The target is the probable cyclase otaY from Aspergillus carbonarius.

Target sequence: MTTPTPTTLKHHATTILTTLVNDRQTAAIEHLLHPTITLKHNDLPAMSKSELIAFWPEVLAQSPHFRVQIRDVIAEGNKVWVYSRVEGRLGEGVMDDFHMMVFDEEGLVVRSTGVQRVVEGEM

Starting nanobody, numbered sequentially along the chain: EVQLVESGGGLVQPGRSLTLSCAASGSISSLDFMGWYRQAPGKQRELVAAIFRTKIDYADSVKGRFTISRDNAKNSIYLQMNSLRPEDTALYYCARAVDPFSAPDYWGQGTQVTVSS

This is the structural model for those sequences.
Amino acid sequence: MTTPTPTTLKHHATTILTTLVNDRQTAAIEHLLHPTITLKHNDLPAMSKSELIAFWPEVLAQSPHFRVQIRDVIAEGNKVWVYSRVEGRLGEGVMDDFHMMVFDEEGLVVRSTGVQRVVEGEM
Amino acid sequence: EVQLVESGGGLVQPGRSLTLSCAASGSISSLDFMGWYRQAPGKQRELVAAIFRTKIDYADSVKGRFTISRDNAKNSIYLQMNSLRPEDTALYYCARAVDPFSAPDYWGQGTQVTVSS
């Protein structure tokens, strides 16, 4: 059976986020990203897999205390929605982070869409 | 204190050209991730053109007609708009992001472009 379960897709999605942010690297999750993945954050241009790998060290250098805490994860079909709390991003306060990831039949991410919002008056 | 200042907007006839300029304050340390956005009344703001280091992207609706450029010596970016159409009518904003994964941290106040016959 090559079709991943919802539990497996949830694990892939959260592992991608925590590896990129908390573990501060890409190497361990590159195999989870489809070669043609598109990554779109906020209203910025979509990024490729190679661009993620190239730019992520710069993101980390500018945000040395960047951390993510997974708060909730929901899967439906081949899509996973992740709600997380983010700290230490560019000197911003606490942020809510929402990602939606679309997976292929092999369990690779083919599309990721993320948005962030500063949390006012909390914490 | 204003960090990005757009200029060059105006009223023009269809088919004409305009050049928008965006001057960045010296306190903005990098122009590596810059974009032009536009918002027409009653519509969502949309990305028009972006320059990410050496990569340049355009919205499909302007590809072939608009050209974004950056001049680091003048601390400025530009949008050359050719073959203007009434659909290009909008308030045009310059914006800077610190990296490709964060929302823009600086926005100009916008310059109006009106294309009318």

All structures here are computer models, and the effects on binding are predicted from them, not measured.

What happens when the binder's CDR3 takes the replacement P100F?

Prediction: The calculation strongly disfavors it, and the starting design remains the incumbent. P100 rests against target M47 and F55, whereas the phenylalanine candidate cannot be placed reliably. Proline's compact ring, which restrains the backbone, may be needed to shape this loop.

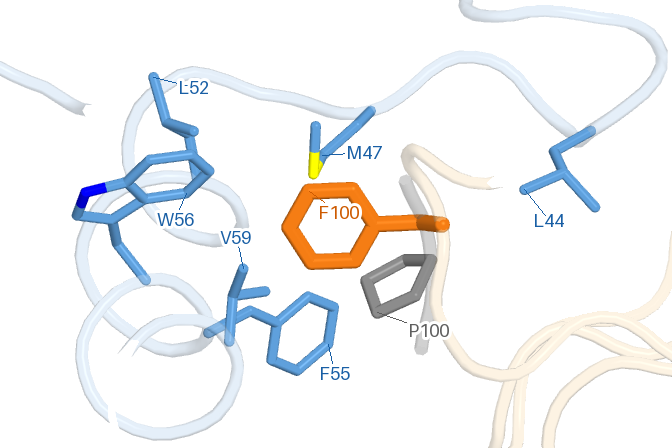
P100F, with the old side chain in gray, the new in orange, and target residues including M47 and F55 in blue. Dashes in these pictures mark polar contacts in a single prediction; the description keeps to bonds found in a majority of the models.

How does the binder fare with F52S in CDR2 and A103G in CDR3?

Prediction: The pair is slightly favored and becomes the incumbent. Serine gives up the contacts of F52 with target L44, P45 and M47, while glycine trades packing against target N42 for a backbone hydrogen bond to it. Binder F33 leaves target F55, and binder L31 now meets F55, E58 and V59. Neither replacement can be credited alone.

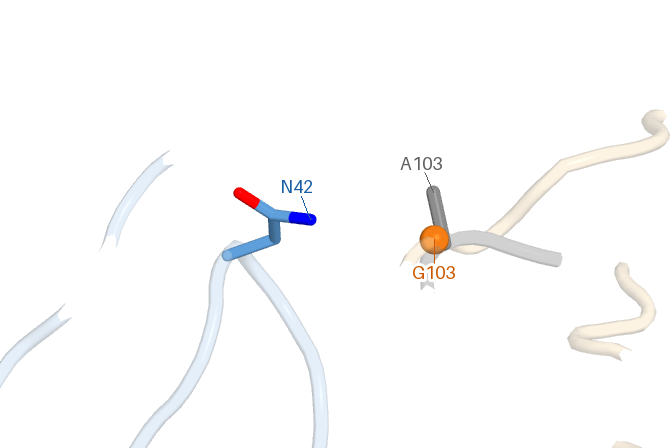
A103G beside target N42.

What if CDR3 carries both V98L and P104I?

Prediction: The candidate performs about as well as the incumbent in silico and is not kept. L98 retains target L90 and adds Q62, but I104 only grazes target D43 and L44, where proline sat against L44. Target E51 gains a hydrogen bond from binder T54 and loses its salt bridge with binder K55. The gains and losses may cancel.

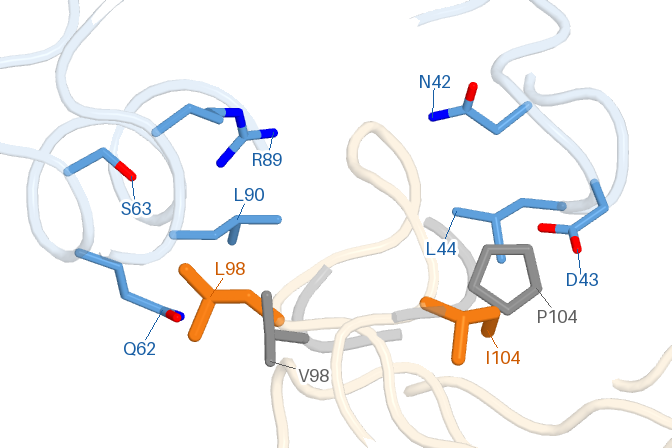
V98L and P104I with target residues including D43, L44, Q62 and L90.

What does F33V do in the binder's CDR1?

Prediction: It outperforms the incumbent in silico and is carried forward. Phenylalanine lies against target L44 and P45, while valine just brushes L44. Elsewhere, binder K55 reaches target M47, and binder F101 adds target L39 and swaps packing against H41 for a backbone hydrogen bond, though binder G103 loses its bond to target N42. A smaller residue may let the neighboring loops settle better.

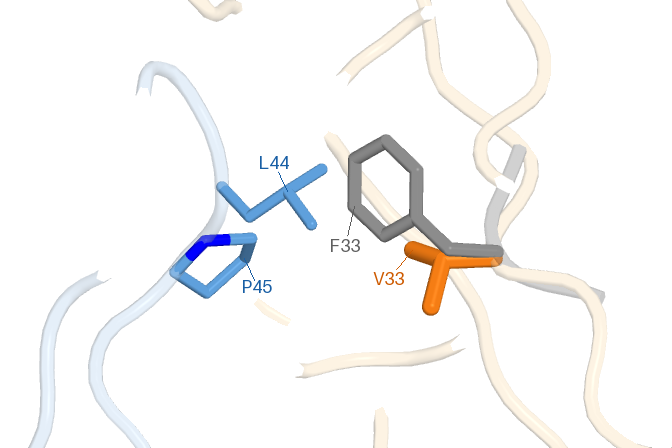
F33V next to target L44 and P45.

How does V98P in CDR3 compare?

Prediction: The calculation sees little difference, so valine stays. Either residue touches target L90, which suggests that a small nonpolar ring can stand in for valine. Nearby contacts shift, with binder F101 exchanging target L39 for packing against H41, and binder P100 losing target F55.

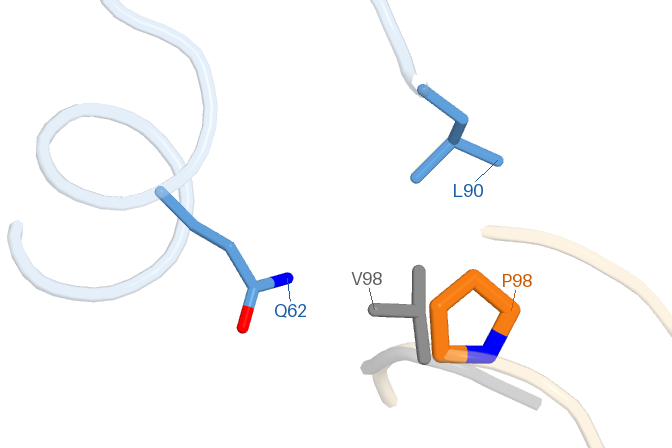
V98P near target Q62 and L90.

What about V98L by itself?

Prediction: This candidate is favored by the calculation and becomes the incumbent. Leucine keeps the contact with target L90, while binder V33 closes on target L44 and binder F101 on target V59. Some contacts go, including the hydrogen bond from binder Y37 to the backbone of target D43. The longer side chain may seat CDR3 better. Its earlier neutral showing came with I104 and F33, either of which could have masked a benefit.

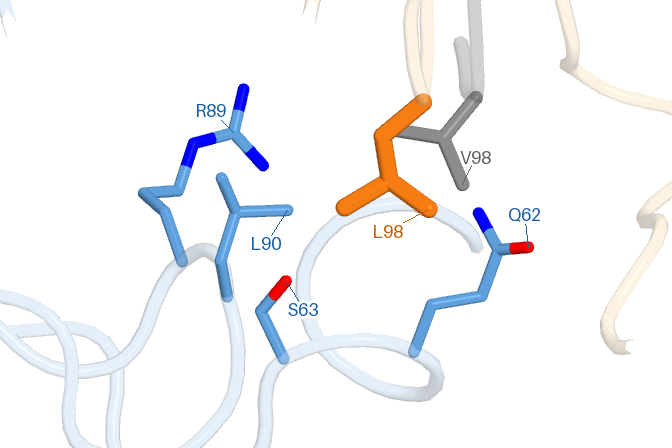
V98L among target Q62, S63, R89 and L90.

What follows from P100V in CDR3?

Prediction: The candidate underperforms by a wide margin and is dropped. Proline contacts target M47 and F55, but valine yields no dependable model of the complex. Since both a small and a large hydrophobic replacement fare badly, proline's backbone geometry probably matters more than greasiness.

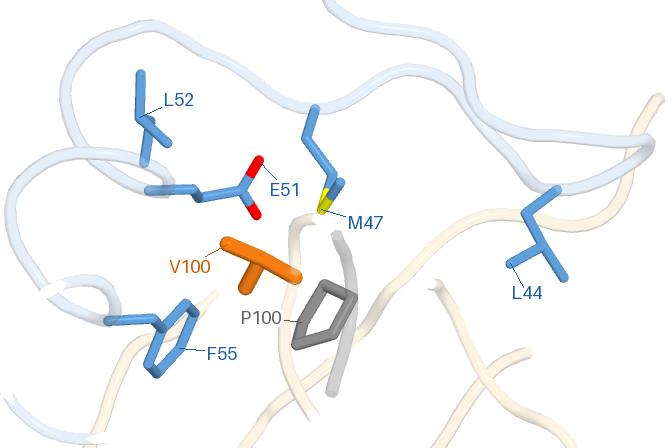
P100V with target L44, M47, E51, L52 and F55.

How does the binder respond to D57Y in CDR2?

Prediction: Tyrosine is disfavored, and aspartate stays. Both lie against target P45, so the ring finds no new partner. Binder Y37 gains a hydrogen bond to target D43, but binder V33, L47 and A50 lose their contacts with target L44, D43 and P45, respectively. The added bulk may disturb the fit along this target loop.

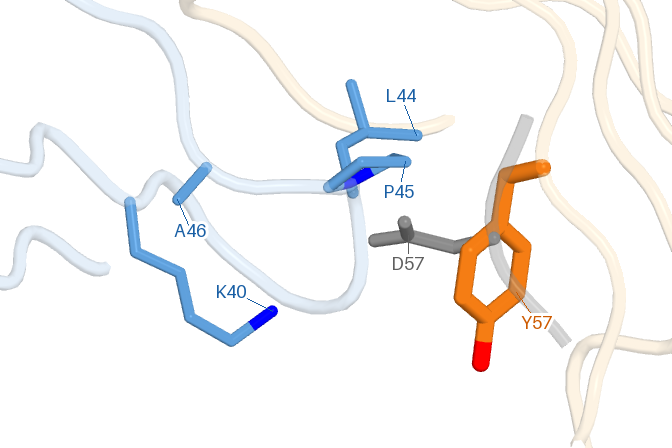
D57Y beside target K40, L44, P45 and A46.

What is the effect of F101N in CDR3?

Prediction: It is heavily disfavored, and the incumbent stands. F101 nestles among target H41, M47, L52, F55, W56 and V59, with a backbone hydrogen bond to R89. The asparagine candidate has no trustworthy placement, plausibly because a small polar amide cannot fill such a hydrophobic site.

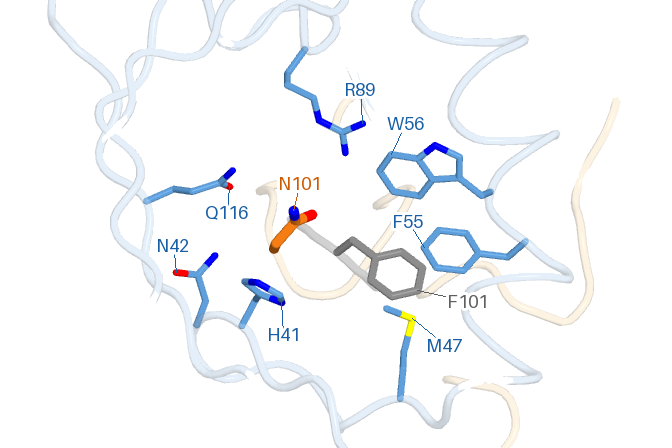
F101N with target residues including H41, M47, F55 and W56.

What comes of pairing S52Y in CDR2 with G103H in CDR3?

Prediction: The pair falls far below the incumbent in silico and is set aside. S52 and G103 make only glancing contact, whereas Y52 lies against target M47 and F55, and H103 meets target N42 and hydrogen-bonds to E92. However, binder S29, L31 and V33 lose their hold on target Q62, F55 and L44, respectively. One or both larger side chains may gain contacts at the expense of CDR1.

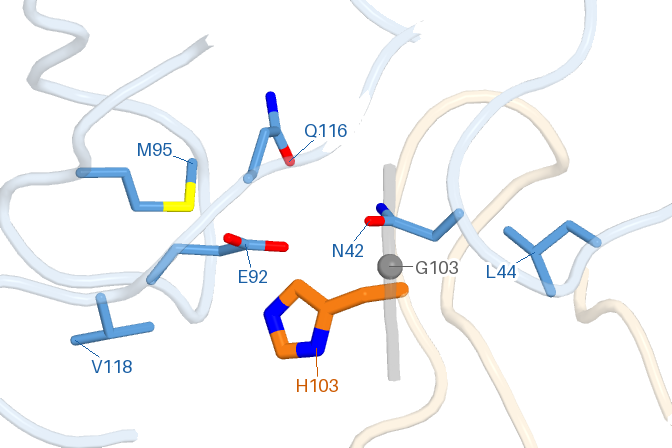
G103H with target residues including N42, L44, E92 and Q116.

How does L98D in CDR3 fare?

Prediction: The calculation disfavors it sharply, so leucine is retained. The contact with target L90 disappears, aspartate finds no lasting partner, and the binder sits differently on the target. A charged group appears unsuited to a spot where valine, proline and leucine all offer nonpolar contact.

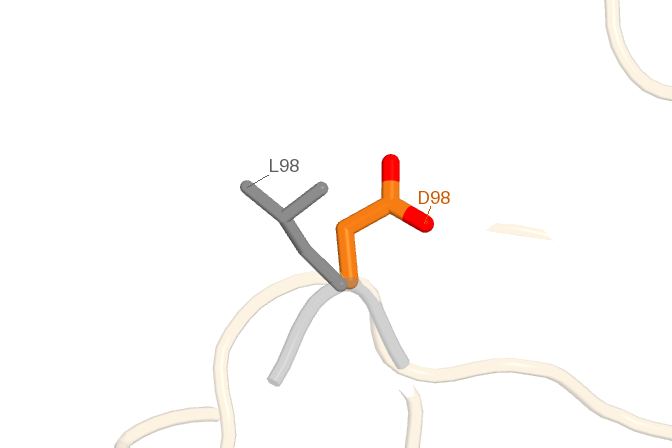
L98D, with the old binder laid onto the new pose and no target residue close enough to draw.

What does D57F do in CDR2?

Prediction: It underperforms the incumbent and is not adopted. Phenylalanine touches target P45 just as aspartate does. Despite new contacts with target Q62 and M123 elsewhere, binder A50, R53 and T54 lose their respective links to target P45, F55 and E51. With tyrosine also disfavored, the likely cause is aromatic bulk or the missing negative charge.

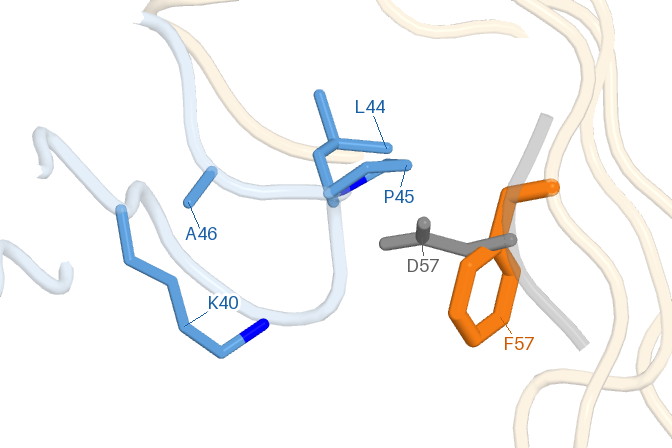
D57F near target K40, L44, P45 and A46.

What if K55G in CDR2 accompanies P104M in CDR3?

Prediction: This candidate is strongly disfavored, and neither replacement is kept. K55 touches target P45, hydrogen-bonds to the backbone of A46 and forms a salt bridge with E51, all of which glycine forfeits. Methionine gains contact with target L44, where proline only skims N42. Losing the lysine is a plausible cause, though the two effects are not separated.

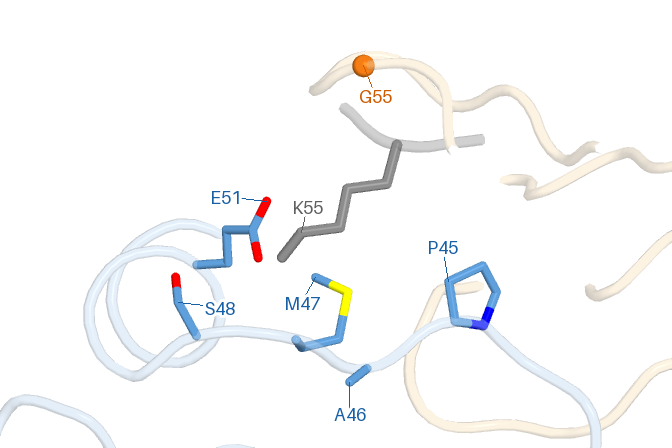
K55G with target P45, A46, M47, S48 and E51.

How does F101L in CDR3 compare with the incumbent?

Prediction: Leucine greatly underperforms in silico, and phenylalanine stays. L101 still contacts target H41, M47 and W56 and makes backbone hydrogen bonds to H41, R89 and Q116, but it misses the helical residues L52, F55 and V59. Extra backbone bonds apparently cannot make up for the reach of the broad ring.

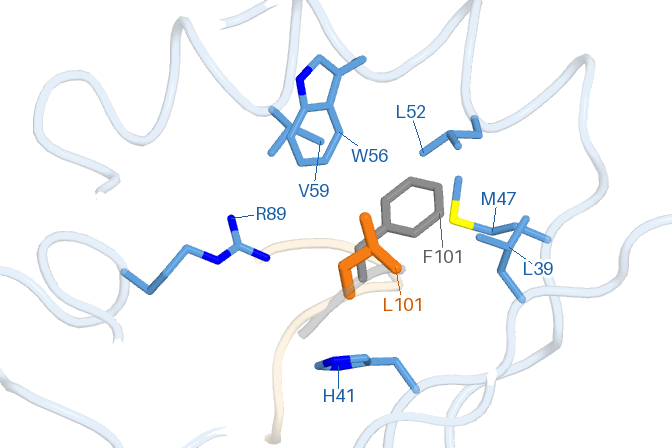
F101L among target residues including H41, M47, L52, W56 and V59.

And what of F101H at the same position?

Prediction: Histidine is also disfavored by a large margin, leaving the incumbent unchanged. Whereas phenylalanine sits within the target's hydrophobic cluster, this candidate gives no convincing arrangement. Histidine is aromatic but smaller and more polar, so the site seems to ask for both size and nonpolar character.

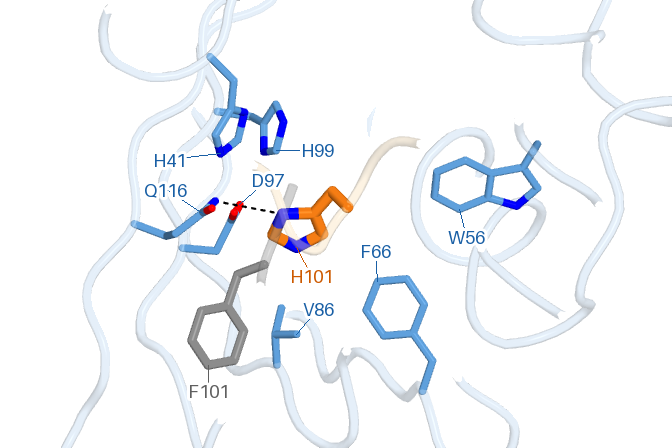
F101H, with the old binder laid onto the new pose, near target residues including H41, W56 and Q116.

What happens with V33I in CDR1 and T54K in CDR2?

Prediction: Together they underperform severely and are discarded. In the incumbent, V33 touches target L44, and T54 hydrogen-bonds to target E51 while leaning on F55. The candidate's placement is too uncertain for contacts to explain the result or assign it to either replacement.

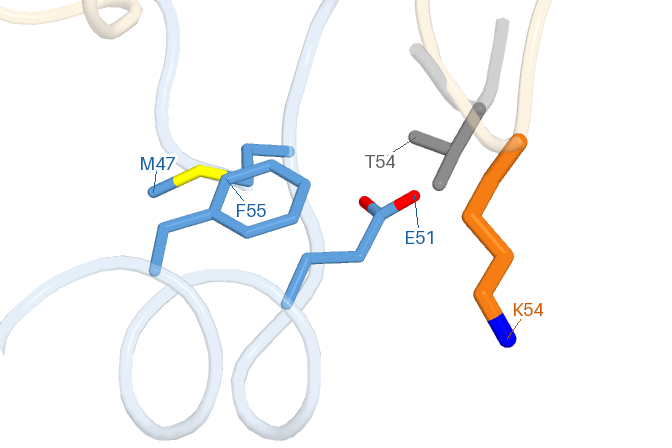
T54K beside target M47, E51 and F55.

How does T54S alone fare in CDR2?

Prediction: The calculation disfavors it, so threonine remains. Serine keeps a hydroxyl, yet the hydrogen bond to target E51 and the packing against F55 fade to faint contact. Binder F101 also loses target V59. Threonine's methyl group may both supply packing and orient the hydroxyl.

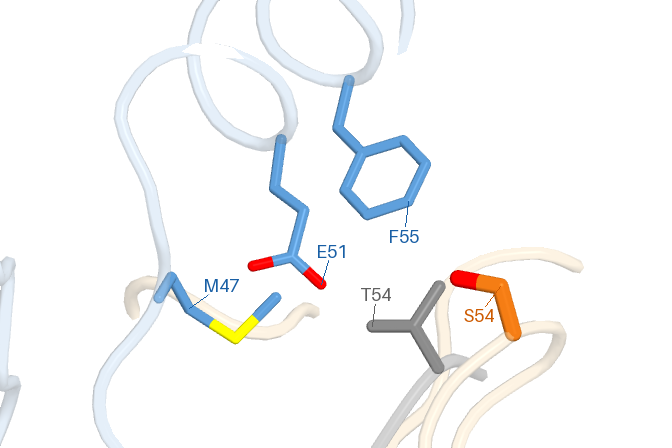
T54S with target M47, E51 and F55.

What is the effect of P104F in CDR3?

Prediction: It outperforms the incumbent in silico and takes its place. Proline scarcely reaches target N42, whereas phenylalanine lies across target D43 and L44, and binder Y37 gains a hydrogen bond to D43. The ring probably covers loop surface that proline leaves open. Isoleucine and methionine appear here only in pairs, so they cannot show whether a ring is essential.

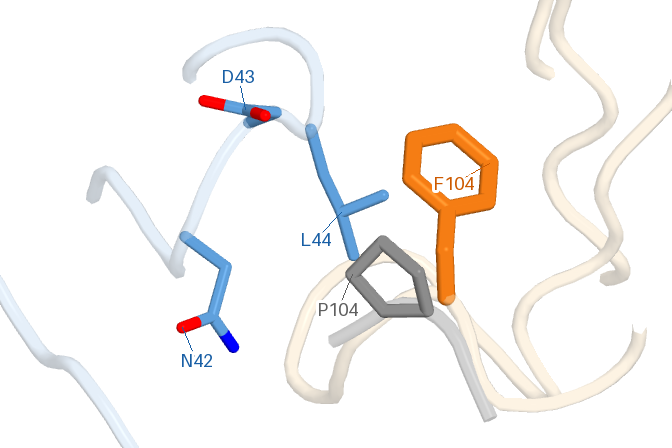
P104F next to target N42, D43 and L44.

The best design overall carries F33V, F52S, V98L, A103G and P104F. The calculation favors it far above the start, and its interface is modelled with confidence.

Its sequence: EVQLVESGGGLVQPGRSLTLSCAASGSISSLDVMGWYRQAPGKQRELVAAISRTKIDYADSVKGRFTISRDNAKNSIYLQMNSLRPEDTALYYCARALDPFSGFDYWGQGTQVTVSS

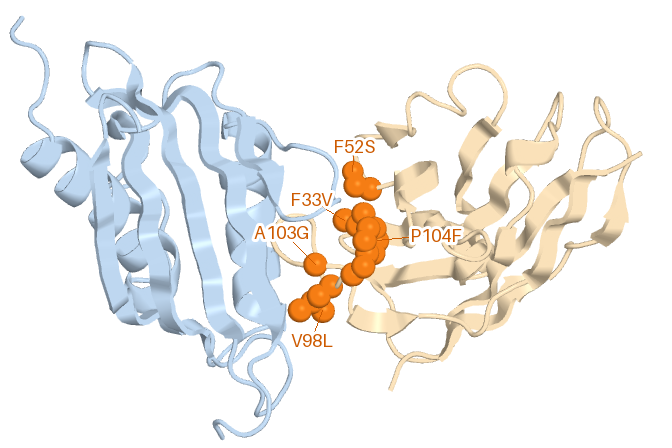
The whole final complex, with the target in pale blue, the binder in pale orange and side chains that differ from the start as orange spheres.

Against this target, the predictions favor a CDR3 that sets F101 among target H41, M47, L52, F55, W56 and V59, with P100 beside it and D99 in a salt bridge with target R89. Binder position 98, near target L90, does best with leucine among the residues tried, and phenylalanine at 104 suits target D43 and L44.

Around that core, the favored CDR2 offers polar partners to the acidic residues of the target helix: binder R53 pairs with target E58, and binder T54 and K55 with target E51. Modest side chains are preferred nearby, namely valine at binder position 33 and, on the evidence of paired replacements only, serine at 52 and glycine at 103.

The predictions argue against replacing binder P100 or F101, putting aspartate at 98, placing an aromatic ring at 57 or trimming T54 to serine. Less certainly, they also discourage removing the side chain of K55. Added bulk appears to pay only where it leaves the main surrounding contacts in place.